The site on this DUF6968 domain-containing protein from Caulobacter posed a mixed chemical problem: exposed hydrophobic side chains lay among charges of both signs. An antibody Fv had to cover the former while accommodating the latter. All structures and changes in binding described here were computed, not measured.

Target: MSDALQVPLAEGVACERTYWIVMDGEPRPLFIRWLQPQPMEVGWECPVQTTWPDGRVRIRRIGGEDSAQALFLAFCMVGSELIVSKNPVYWFDLNDDLGLPMLSAVADVVAERKARFEAK

Starting Fv: VH: EVQLVESGGGLVQPGGSLRLSCATSGYNFEYRPIHWVRQAPGKGLEWVASIKPSDGSTNYNQRFKGRFTISLDKSKRTAYLQMNSLRAEDTAVYYCASTDKLTLGYWGQGTLVTVSS VL: DIQMTQSPSSLSASVGDRVTITCRASQSLSQFSWLFLHWYQQKPGKAPKVLISYGDELESGVPSRFSGSGSGTDFTLTISSLQPEDFATYYCQHYLGNPATFGQGTKVEIK

Modelled complex:
């Protein structure tokens, strides 16, 4: 496993992940890059780059008191966006939890998703 | 196919009471709050109240707290709006709606309440 | 509680015009405010329907001439080329579970 593996991140990228987004019944790659947090005049910001299957790119900048908070809130931003996405998004399979923290404001959406996959 | 159907509207005198019903089908009732939203003739949308079926928690627009009560019957997948001490300004179409993620994505057709002597 | 103020209250425009409707919150909604900001279209005699969710995501079947943008306290709905079927009243909404706060509405009339 380990030798396949480790390709260094591009310069300026703090971390990255590929998700799958289902479009027209087909899973397509959705790329997320959390860029290195940067200081601002007040606080810090973490730029997040999202690349959709059609090539569209969006950058959002998430602020925090320090670099750690900016990065943590940037994880929450992506998690919250993906969980409410009209097109289903998954990391490993449609049952997963996306592996990200989320805002409390989306808690009901998260609970409904979990209940679907815990069919008892 | 998601359906919400309001009923119980009609003509009522000032000071009277009326109970509206919102029968739902075709979606995950337990995890999706039900809202009442009203619209007076020629006016905008006004949120009234909400209830979450999973735990019964309720929220009210402060303008109506004390006069209007939202409730539900899980076995019938139905929400209710009890309206007391009705006034002429309560004349409106009353909609029930349910969430789709963070939106009010499902709406009924509305039921008209007319408060008049 | 957060109040949502729309501008203008009404407008009249010709087919093909670009129209812009704005929505302002009474206080900052946070850097995630776009998740809670939605636009609804309502035609006479009908229930409202979601037009744009989460600030800028078009609902299924909504023409690409509609777009949403904004952050913080200020949000915008744009119709790039107004069509006769776009005669309606448009509402912005802040929804954080409760309250489900609506703007007062913007009536769009076609000349």
């Amino acid at each position: 496993m380990s030798d396949a593996l480790q390709v260094p991140l591009a310069e300026g990228v703090a971390c990255e992940r590929t998700y799958w987004i289902v479009m027209d019944g087909e899973p397509r790659p959705l790329f997320i890059r959390w860029l290195q947090p940067q200081p601002m005049e007040v606080g810090w910001e973490c730029p997040v780059q999202t690349t959709w299957p059609d090539g569209r790119v969006r950058i959002r900048r998430i602020g925090g008191e320090d670099s750690a908070q900016a990065l943590f809130l940037a994880f929450c931003m992506v998690g919250s966006e993906l969980i409410v996405s009209k097109n289903p998004v998954y990391w490993f399979d449609l049952n997963d939890d996306l592996g990200l923290p989320m805002l409390s404001a989306v808690a009901d959406v998260v609970a409904e998703r979990k209940a679907r996959f815990e069919a008892k | 196919e998601v359906q919400l159907v309001e009923s119980g509207g009609g003509l009522v005198q000032p000071g009277g009471s009326l109970r509206l019903s919102c029968a739902t089908s075709g979606y995950n009732f337990e995890y999706r709050p039900i809202h009442w939203v009203r619209q007076a003739p020629g006016k905008g949308l006004e949120w009234v109240a909400s209830i979450k079926p999973s735990d019964g928690s309720t929220n009210y627009n402060q303008r109506f707290k004390g006069r209007f009560t939202i409730s539900l019957d899980k076995s019938k997948r139905t929400a209710y709006l009890q309206m007391n001490s009705l006034r002429a300004e309560d004349t409106a179409v009353y909609y029930c709606a349910s969430t789709d993620k963070l939106t009010l994505g499902y709406w009924g057709q509305g039921t008209l309440v007319t408060v008049s002597s | 509680d957060i109040q949502m103020t729309q501008s203008p209250s009404s407008l009249s425009a010709s087919v093909g015009d670009r129209v812009t409707i704005t929505c302002r919150a009474s206080q900052s909604l946070s850097q995630f405010s776009w998740l809670f900001l939605h636009w609804y279209q309502q035609k006479p005699g009908k229930a409202p329907k979601v037009l744009i969710s989460y600030g800028d995501e078009l609902e299924s079947g909504v023409p690409s001439r509609f777009s949403g943008s904004g952050s913080g306290t200020d949000f915008t709905l744009t119709i790039s080329s107004l069509q006769p079927e776009d005669f309606a009243t448009y509402y912005c909404q802040h929804y954080l579970g409760n309250p489900a706060t609506f703007g007062q509405g913007t009536k769009v009339e076609i000349k």

Numbering is sequential within each chain. Antibody residues are labelled VH or VL, and all others belong to the target. Each step was compared with the reference, the best design up to that point.

## Step 1: VL F32I and W34K

With VL F32I and W34K in CDR-L1, predicted affinity fell sharply. VL F32 had covered I62, L73, M77 and L103, while VL W34 had rested against R60, M77 and E81. The variant could not be placed reliably on the target. Lost aromatic surface and a positive charge near R60 were plausible causes, but the substitutions were not separated.

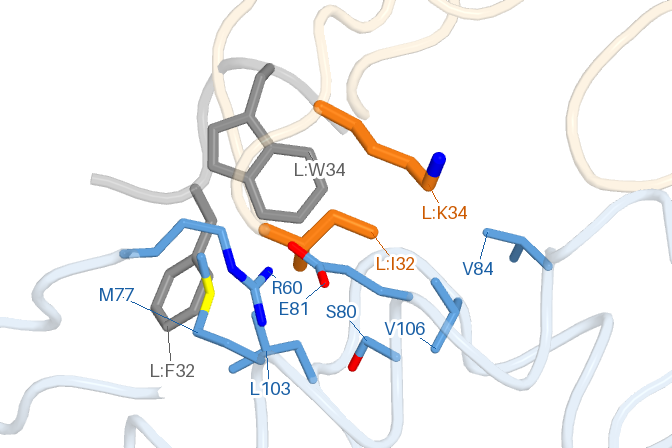
VL F32I and W34K near R60, M77, E81 and L103, with old side chains gray, new ones orange and target residues blue. Here and below, any dashes link polar atoms that lie close in one sampled model; the description keeps to bonds found in a majority of the models.

## Step 2: VL Q31F

VL Q31F greatly reduced predicted binding. The glutamine had lain against I62 and G63, hydrogen-bonding to the G63 backbone. No trustworthy complex emerged with phenylalanine, whose rigid, nonpolar ring probably suited this exposed strand backbone poorly.

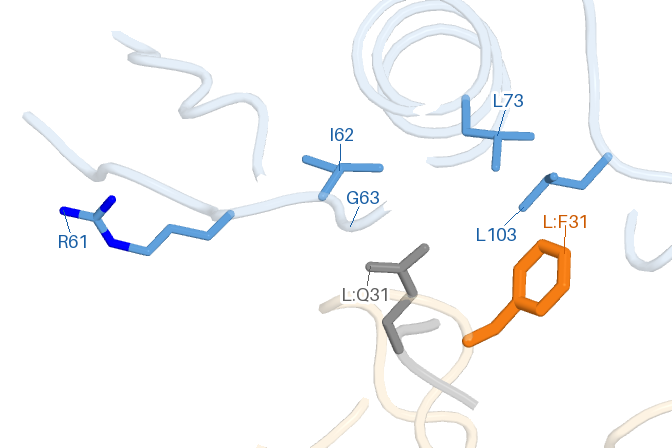
VL Q31F near I62, G63 and L73.

## Step 3: VH K52R and VL F32V

Combining VH K52R with VL F32V left predicted binding essentially unchanged. In CDR-H2, arginine preserved the lysine's salt bridge to D108. The short valine reached only M77, giving up I62, L73 and L103. Either both substitutions were neutral or their effects cancelled.

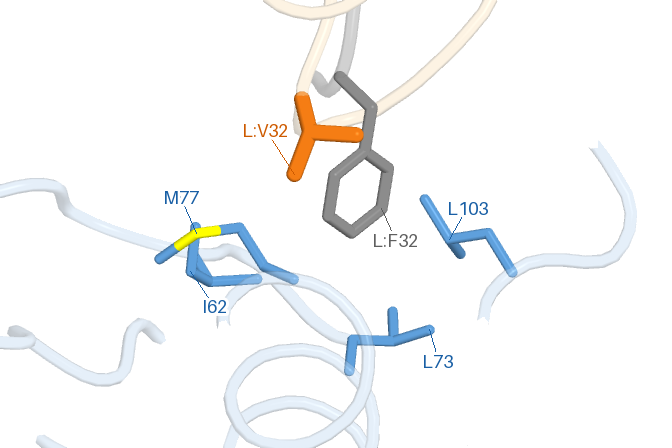
VL F32V beside I62, L73, M77 and L103.

## Step 4: VL F32K

Predicted affinity dropped steeply with VL F32K, and the binding orientation became uncertain. A charged amine had replaced the ring that covered I62, L73, M77 and L103. Burying it among those nonpolar residues would presumably have cost hydration without supplying a countercharge.

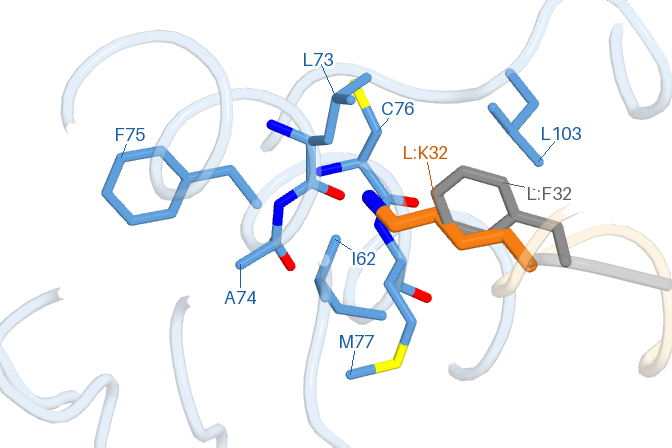
VL F32K overlaid on the earlier design's pose, near I62, L73, M77 and L103.

## Step 5: VH K52R

On its own, VH K52R improved predicted binding and became the reference. Arginine retained the salt bridge and also packed against D108, perhaps through its broad guanidinium group, although VL F32 lost touch with L73. This suggested that the valine in step 3 had offset a gain.

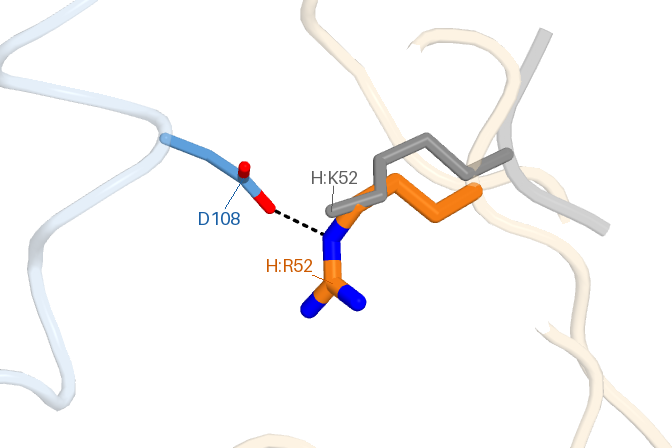
VH K52R beside D108.

## Step 6: VL S60N

VL S60N made no appreciable difference to predicted affinity. Neither serine nor asparagine at this CDR-L2 position engaged the target consistently, so the substitution had little to act on.

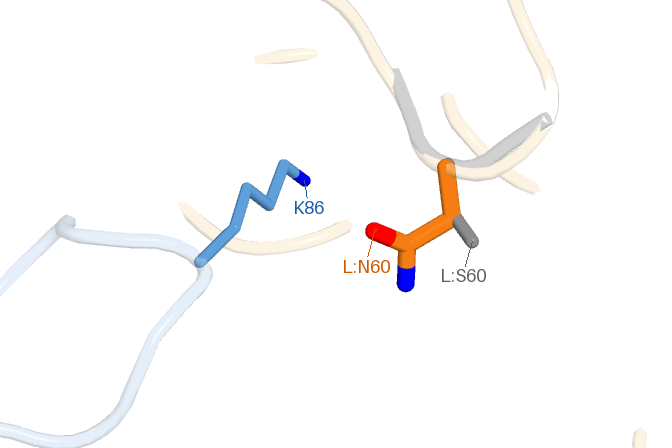
VL S60N with K86.

## Step 7: VH P33A

Predicted binding held steady after VH P33A. The CDR-H1 proline had only grazed D108, and alanine made no lasting contact. In CDR-H3, VH K101 gained packing against K86 and VH T103 a hydrogen bond to it, without evident benefit.

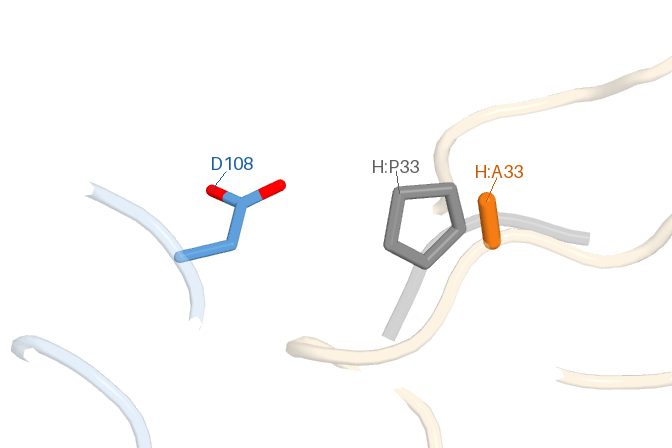
VH P33A near D108.

## Step 8: VL N98D and P99V

Predicted affinity rose with VL N98D and P99V, and both were carried into the reference alongside VH R52. Neither CDR-L3 position had made steady target contact before. The valine still made none, and the aspartate approached the like-charged D108.

Elsewhere, VH K101 and T103 engaged K86 and VL E57 hydrogen-bonded to S85, while packing of VH L102 on V106 and VL W34 on E81 was lost. An indirect shift was possible, but the same K86 contacts had not helped in step 7. The gain remained unexplained and could not be assigned to either substitution.

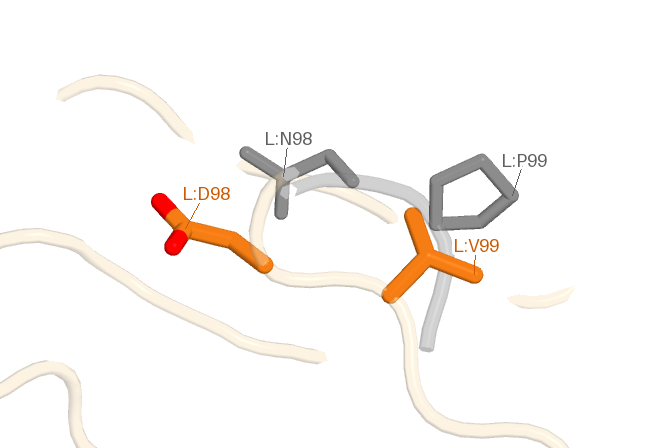
VL N98D and P99V, with no target residue close enough to be drawn.

## Step 9: VL F32M

VL F32M left predicted affinity about level. Methionine kept the ring's contacts with I62, M77 and L103 and also reached L73. A long, flexible hydrophobic side chain apparently served this patch as well as an aromatic one.

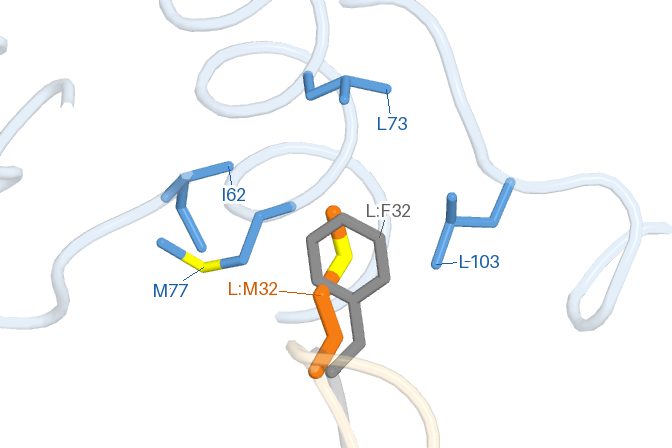
VL F32M against I62, L73, M77 and L103.

## Step 10: VL W34S and E59K

Together, VL W34S and E59K reduced predicted binding. Tryptophan had packed on R60 and M77 and hydrogen-bonded to E81, whereas serine merely brushed R60 and M77. The charge reversal in CDR-L2 removed the salt bridge from VL E59 to K86, and VH D100 lost its own bridge to that lysine. Either reduced packing or lost charge pairing could have been responsible.

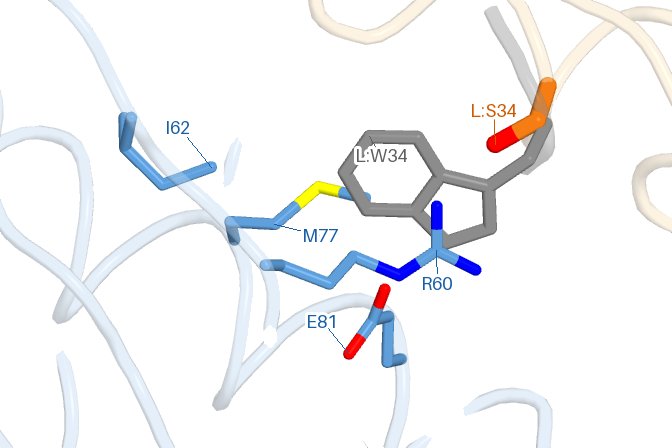
VL W34S near R60, M77 and E81.

## Step 11: VH L102Y and VL W34Y

The pairing of VH L102Y with VL W34Y lowered predicted affinity. Where leucine had touched only V84, VH Y102 also packed on V106, D108 and V109, hydrogen-bonding to D108 and nearby backbone. VL Y34 kept R60 and E81 but lost M77, and contacts from VH K101 and VL E57 to the S85–K86 loop thinned. These losses, or the cost of fitting a larger CDR-H3 side chain, may have outweighed the additions.

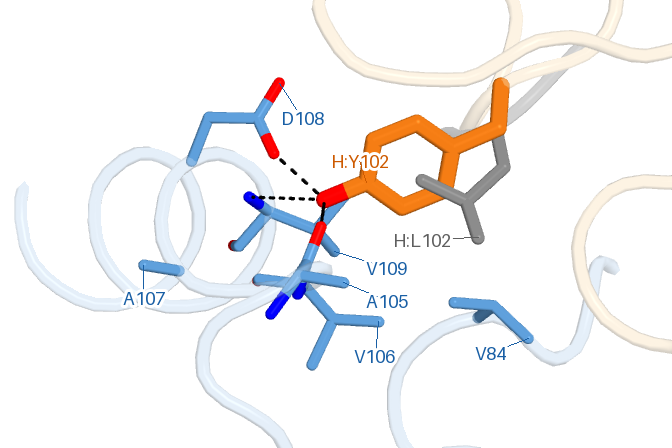
VH L102Y among V84, A105, V106, D108 and V109.

## Step 12: VH R52K

After the reversion VH R52K, predicted binding was much the same. Lysine kept the D108 salt bridge and now also packed against that residue. Arginine stayed in the reference, but its advantage in step 5 appeared to depend on context.

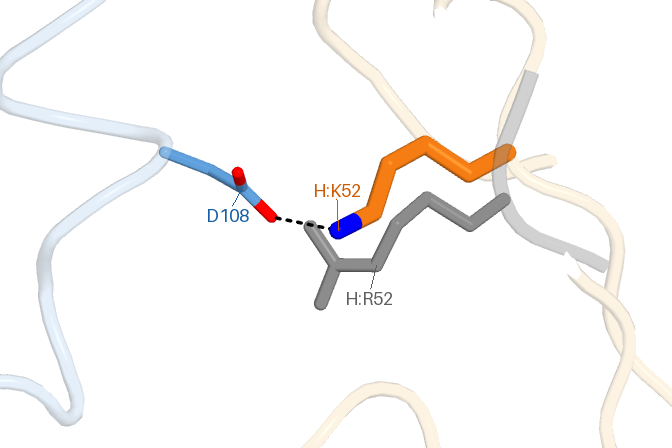
VH R52K beside D108.

## Step 13: VH K101A

VH K101A had little effect on predicted affinity. Lysine had hydrogen-bonded to the I83 and S85 backbone and packed on V84, K86 and V109; alanine retained only V84. VL S53 also lost its hydrogen bond to K86. The lysine's contacts may have done no more than repay the cost of immobilizing and desolvating it.

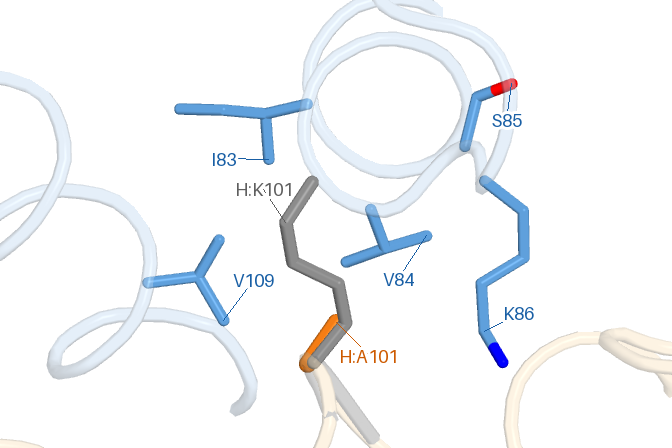
VH K101A near I83, V84, S85, K86 and V109.

## Step 14: VH R52K and VL W34V

With VH R52K and VL W34V, predicted binding was effectively unchanged. The D108 salt bridge persisted. Valine lost the E81 hydrogen bond and scarcely reached R60 or M77, and VL D56 no longer paired with R60. VL L35 moved onto M77, possibly compensating. Tryptophan thus seemed replaceable, hinting that the charge reversal had contributed in step 10.

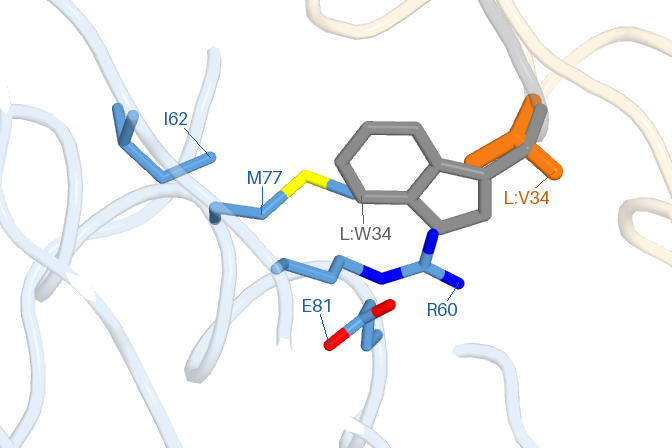
VL W34V near R60, M77 and E81.

## Step 15: VH P33V and VL Q31R

Predicted affinity fell with VH P33V and VL Q31R. Valine lost the proline's glancing contact with D108. Arginine kept the G63 backbone hydrogen bond and added packing on L73, while VH D100 lost packing on K86 and VH K101 its bond to I83. A charge beside the hydrophobic patch may have been unfavorable, but neither substitution was tested alone.

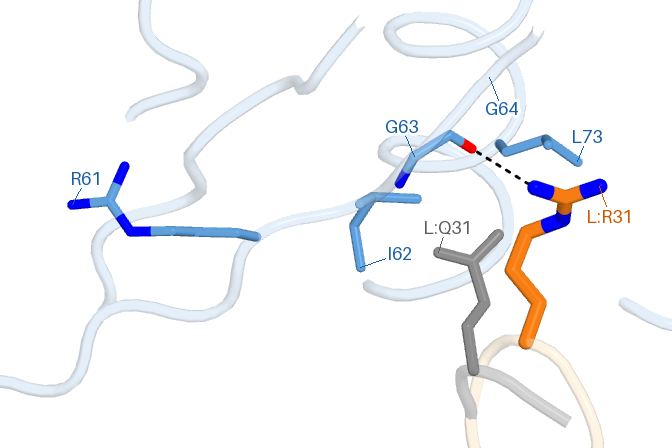
VL Q31R near I62, G63 and L73.

## The resulting design

The best design was the reference from step 8, carrying VH K52R, VL N98D and VL P99V. Its predicted binding was greatly improved over the start, and its interface was modelled with confidence.

Final Fv: VH: EVQLVESGGGLVQPGGSLRLSCATSGYNFEYRPIHWVRQAPGKGLEWVASIRPSDGSTNYNQRFKGRFTISLDKSKRTAYLQMNSLRAEDTAVYYCASTDKLTLGYWGQGTLVTVSS VL: DIQMTQSPSSLSASVGDRVTITCRASQSLSQFSWLFLHWYQQKPGKAPKVLISYGDELESGVPSRFSGSGSGTDFTLTISSLQPEDFATYYCQHYLGDVATFGQGTKVEIK

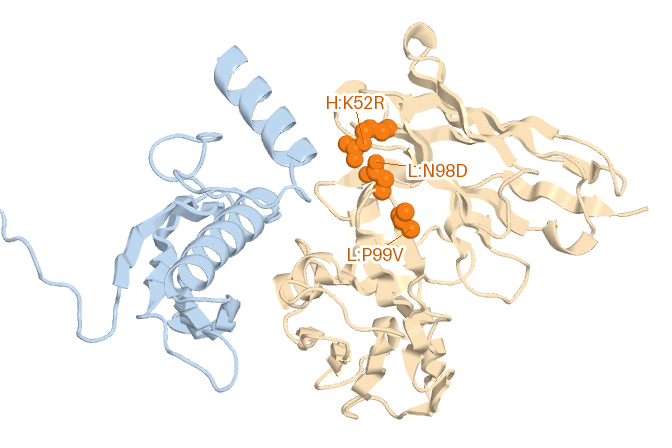
The final complex, with the target pale blue, the Fv pale orange and side chains differing from the start as orange spheres.

## What the target favored

The predictions favored a large hydrophobic residue, phenylalanine or methionine, at VL 32 over I62, M77 and L103, and glutamine at VL 31 against the G63 backbone. Lysine at the former and phenylalanine at the latter were the clearest things to avoid. D108 was well served by a basic residue at VH 52, with arginine at least as good as lysine.

The best model also placed VH N28, Y31 and R32 around E112, VL D56 against R58 and R60, VH L102 and VL Y54 on V84, and acidic VH D100 and VL E59 beside K86, although none was tested singly. VL D98 and V99 were favored as a pair, for unclear reasons. Tryptophan remained a sound choice at VL 34, where valine was tolerated and combinations containing lysine, serine or tyrosine fared worse. VH 101 tolerated alanine, and the extra contacts of a bulkier VH 102 did not ensure higher predicted affinity.